The target was a bacterial protein tyrosine phosphatase, an enzyme that removes phosphate from tyrosine side chains. Its binding site was a patch of helices and adjoining loops, addressed here by an 80-residue minibinder.

Target sequence: MPTKLLFVCSRNRKRSLTAEHVFAHEPHYAVRSAGTEAGARTKLTPGLLGWADVVFVMEIKHRDWIQRRYSDLVANKPLVNLLVADNYACMDEELVDILISRVTTYLSEP

Starting binder sequence: DKKLRKLIKKTRRKIRKLKKEKGDSDETKKLIRKANKKFIKKAEKLGFTVKRIPYPEFGIIELPLIFDKKGRLIGAVLNQ

On the target, hydrophobic Val22, Phe23, Cys90, Met91, Val96 and Ile100 lay among polar His21, His25, Thr104 and Ser108 and acidic Glu26, Glu93 and Asp97. Every structure and binding effect described here was computed, not measured. Each variant carried two mutations in the binder and was compared with the reference, the best design up to that point.

With Leu65Pro and Arg72Lys, recognition of the target was predicted to deteriorate sharply. Leu65, in the second strand, had rested against target His25, while loop residue Arg72 hydrogen-bonded to target Ser108. The variant could not be placed reliably. Proline may have disrupted the strand, though neither mutation was tested alone.

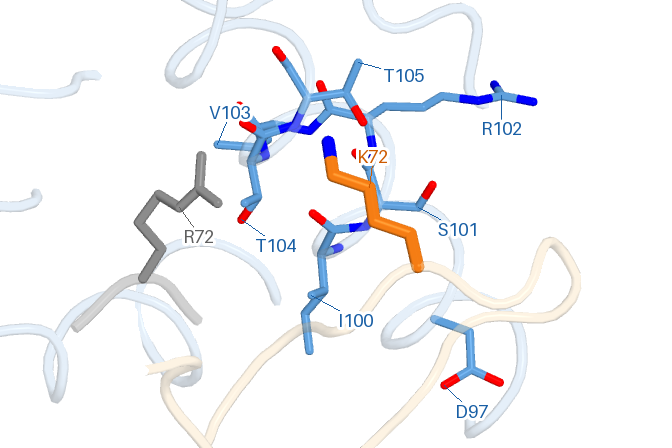
Arg72Lys overlaid on the earlier pose near target Ile100, Ser101 and Thr104, with the old side chain gray, the new one orange and target residues blue. Only one of the repeated predictions is pictured each time, with dashes for its possible hydrogen bonds; the discussion ignores those that don't recur across predictions.

When the binder took on Arg12Tyr and Arg16Glu, its predicted engagement was about the same, so the reference stayed. In the first helix, Arg12 had formed salt bridges with target Glu93 and Asp97, and Arg16 with Glu93. Tyr12 offered a hydrogen bond to Glu93 and Glu16 nothing lasting, suggesting that these charge pairs were dispensable.

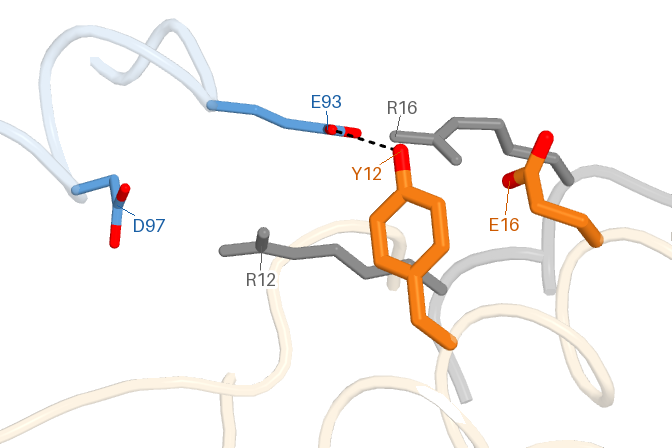
Arg12Tyr and Arg16Glu with target Glu93 and Asp97.

Set against the reference, the Lys51Ala and Tyr55Val variant was far inferior in modelled binding. Ala51, in the first strand, lost a hydrogen bond to the backbone of target His25. Loop residue Tyr55 had lain against target His21 and Met91 and hydrogen-bonded to His25 and the His21 backbone. Valine only grazed His21, probably too short to fill the space.

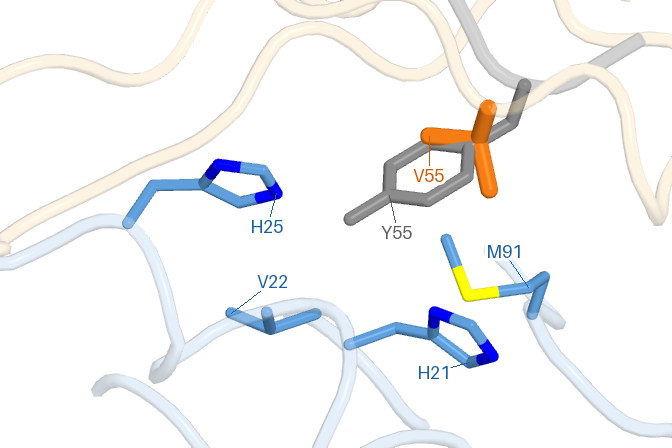
Tyr55Val with target His21, Val22, His25 and Met91.

For Ile40Val and Tyr55Met, the affinity prediction was an improvement, and this variant became the reference. Position 40, in the second helix, had no stable contact before or after. Met55 gave up tyrosine's hydrogen bonds but still pressed against target His21 and Met91. Flexible nonpolar packing may have mattered more than those bonds, although Val40 could have helped indirectly.

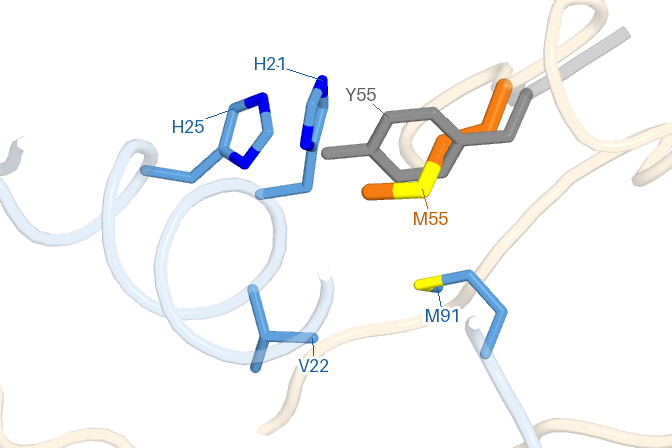
Tyr55Met with target His21, Val22, His25 and Met91.

With Lys45Ala and Met55Phe, recognition was expected to deteriorate. Neither residue at position 45, in the second helix, held on to the target. Phe55 kept methionine's partners, target His21 and Met91, but binder Leu78 lost its contact with Met91. A rigid ring may have suited this shared surface less well.

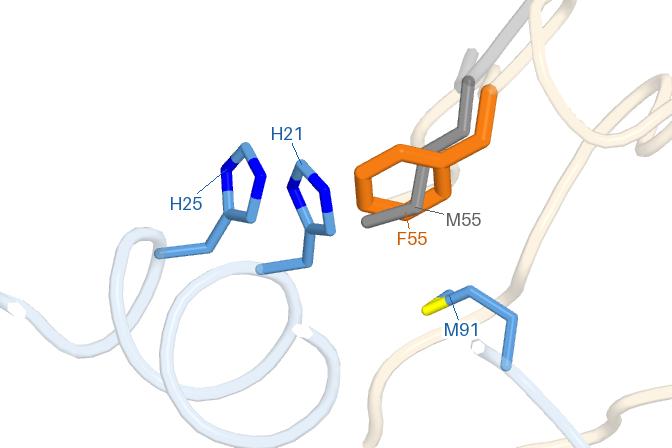
Met55Phe with target His21, His25 and Met91.

Once the binder carried Met55Glu and Leu78Met, its modelled engagement was severely impaired. Glu55 traded packing against target His21 and Met91 for a hydrogen bond to His21. In the third strand, Met78 retained leucine's contacts with target Met91, Glu93 and Val96. That made the charge at position 55 the likelier cause.

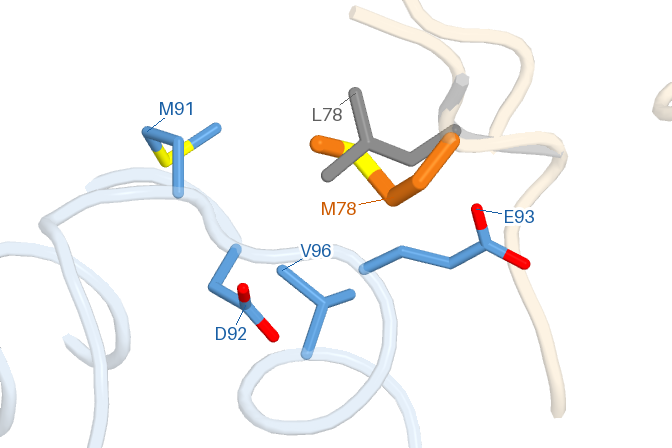
Leu78Met with target Met91, Asp92, Glu93 and Val96.

The Leu63Val and Leu73Phe variant fell below the reference in predicted binding. Position 63, in the second strand, lost a faint contact with target Met91. In its loop, Phe73 still met target Val22, Phe23 and Ile100, but its backbone no longer bonded to Thr104. Binder Arg12 and Arg72 also lost their bonds to target Glu93 and Ser108, respectively, perhaps because the larger ring altered how the binder sat.

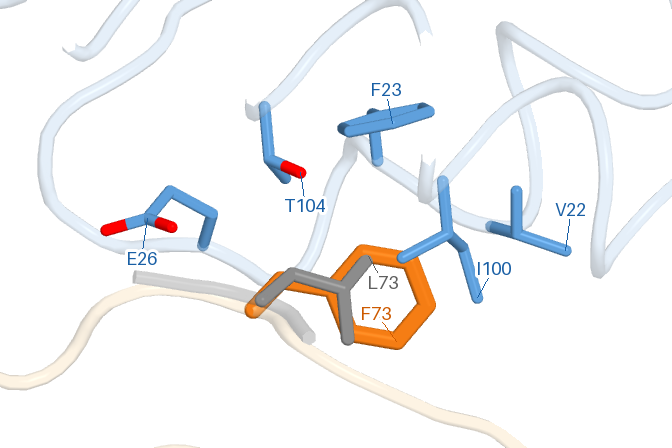
Leu73Phe with target Val22, Phe23, Glu26, Ile100 and Thr104.

For Ile53Leu and Phe58Met, computed affinity showed a steep decline. Position 53, in the first strand, still touched target His25, and loop position 58 still touched target His21, Cys90 and Met91. The contacts did not explain the loss.

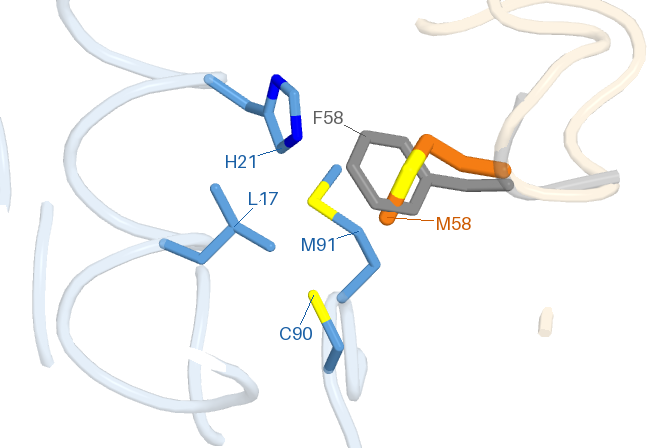
Phe58Met with target Leu17, His21, Cys90 and Met91.

With Lys51Arg and Phe58Asn, predicted recognition deteriorated greatly. Arg51 preserved the hydrogen bond to the backbone of target His25. Asn58 kept target Met91 but lost His21 and Cys90, suggesting that a small polar amide could not replace a broad aromatic face.

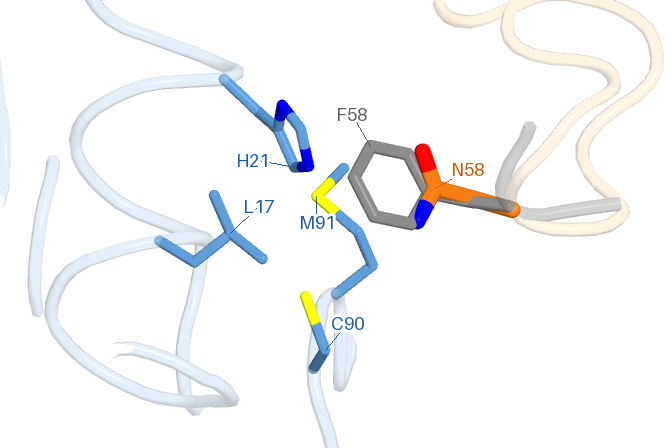
Phe58Asn with target Leu17, His21, Cys90 and Met91.

When the binder took on Phe67Leu and Leu78Asp, its expected engagement was badly impaired. Position 67, in the second strand, lost its contact with target Glu26. Asp78 stayed against target Glu93 and hydrogen-bonded to its backbone, but let go of Met91 and Val96. Replacing nonpolar packing with a negative charge beside an acidic residue was plausibly costly.

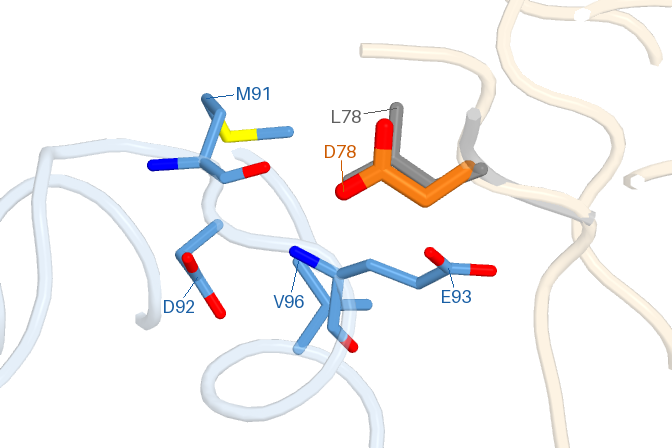
Leu78Asp with target Met91, Asp92, Glu93 and Val96.

Compared with the reference, the Ile74Val and Leu78Phe variant was inferior in modelled binding. Ile74, in the third strand, had brushed target Ile100 and Thr104, whereas valine brushed only Ile100. Phe78 kept target Met91 and Glu93 but exchanged Val96 for Asp92, probably a poorer partner for a hydrophobic ring.

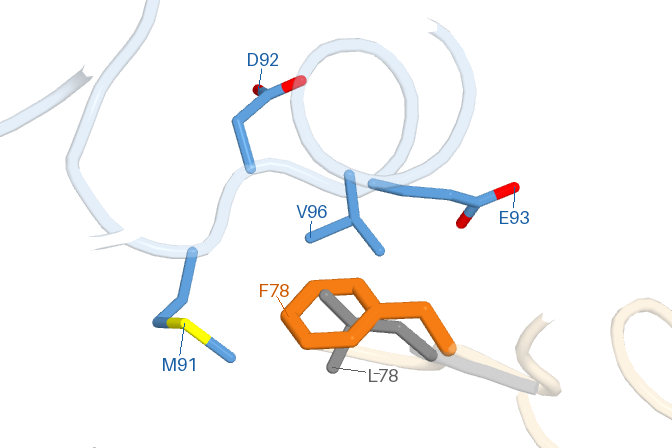
Leu78Phe with target Met91, Asp92, Glu93 and Val96.

For Phe58Asn and Gly75Trp, the affinity prediction was a large decline. Phe58 had covered target His21, Cys90 and Met91, while Gly75, in the third strand, just reached target Ile100. No dependable arrangement of the complex emerged. Tryptophan may have crowded the interface, compounding the loss of the ring at position 58.

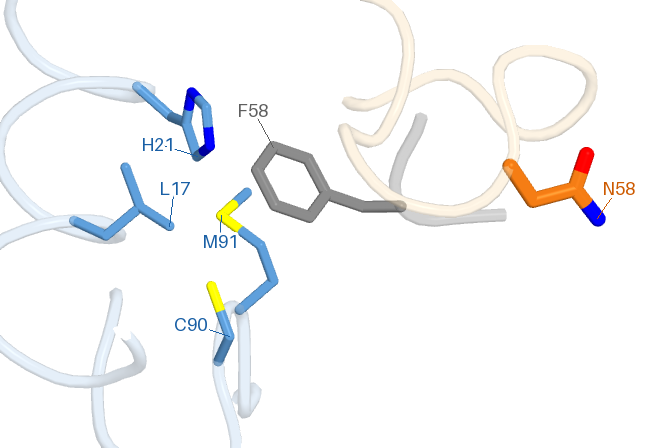
Phe58Asn with target Leu17, His21, Cys90 and Met91.

With Thr11Gln and Pro64Leu, recognition was predicted to improve, and both mutations joined the reference. Neither position 11, in the first helix, nor position 64, in the second strand, made lasting contact before or after, and binder Arg16 lost its salt bridge to target Glu93. The contacts therefore did not account for the gain. Replacing proline, which lacks a backbone NH, might have steadied the sheet.

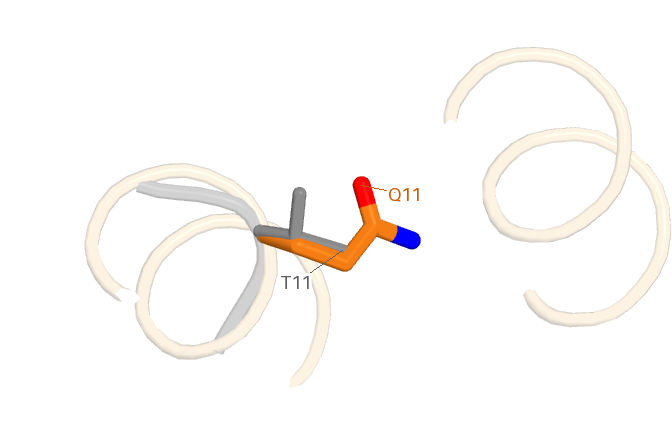
Thr11Gln, with no target residue near enough to be drawn.

Once the binder carried Phe58Ala and Ala76Lys, its computed engagement was much weaker. Ala58 lacked the ring that had met target His21, Cys90 and Met91. Lys76 put a long, charged chain in the third strand, where alanine had skimmed target Val96, Asp97 and Ile100. Either could have contributed, but the variant's placement was too uncertain to tell.

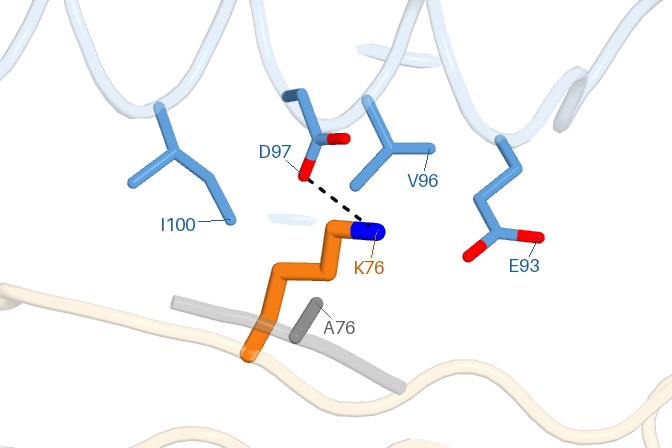
Ala76Lys with target Glu93, Val96, Asp97 and Ile100.

Against the reference, the Ile60Val and Leu73Phe variant was far inferior in predicted binding. Loop position 60 lost target Met91, and the binder shifted. Phe73 lay against target Asp97 and Ile100, having left Val22, Phe23 and Thr104. Binder Phe58 gained target Leu17, and binder Leu63 gained target Met91 and Val96. These apparently could not offset the losses, which included links to target Glu26, Glu93 and Ser108.

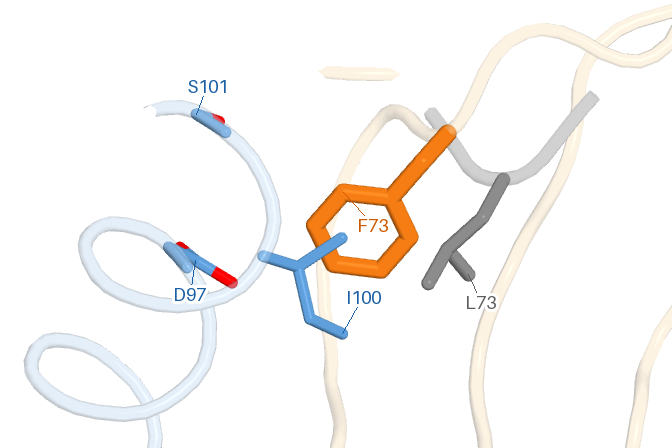
Leu73Phe with target Asp97, Ile100 and Ser101, the old binder overlaid on the new pose.

For Leu65Phe and Leu73Val, modelled affinity declined. Phe65 kept target His25 and added Val22. Val73 lost Val22 but retained target Phe23, Ile100 and Thor104, and gained packing and a backbone hydrogen bond with Glu26. Leucine's longer reach may have mattered, though the ring at position 65 could also have been responsible.

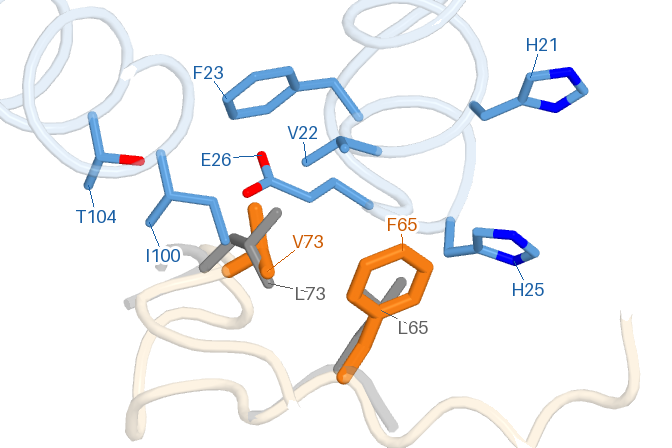
Leu73Val and Leu65Phe with target Val22, Phe23, His25, Glu26, Ile100 and Thr104.

The best design overall carried Thr11Gln, Ile40Val, Tyr55Met and Pro64Leu. It was predicted to bind better than the starting binder, with a confidently modelled interface.

Final binder sequence: DKKLRKLIKKQRRKIRKLKKEKGDSDETKKLIRKANKKFVKKAEKLGFTVKRIPMPEFGIIELLLIFDKKGRLIGAVLNQ

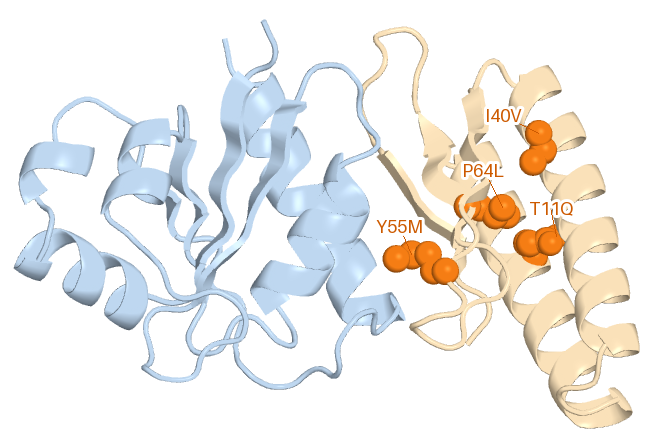
The final complex, with the target pale blue, the binder pale orange and side chains that differ from the start as orange spheres.

For this target, the predictions favored well-fitted hydrophobic side chains, although paired mutations left each position's role an inference. Around target His21 and Met91, they preferred flexible methionine at binder position 55 and aromatic phenylalanine at 58, supported by Ile60. Leucine suited position 78, between target Met91 and Val96, and position 73, against target Val22, Phe23 and Ile100. Binder Lys51, Ile53, Leu65 and Phe67 held the edge at target His25 and Glu26, while the first helix's salt bridges seemed less important.

The predictions disfavored variants with short or charged residues at 55, no ring at 58, or replacements for leucine at 73 and 78. They also argued for keeping positions 75 and 76 small, and for keeping proline out of the second strand.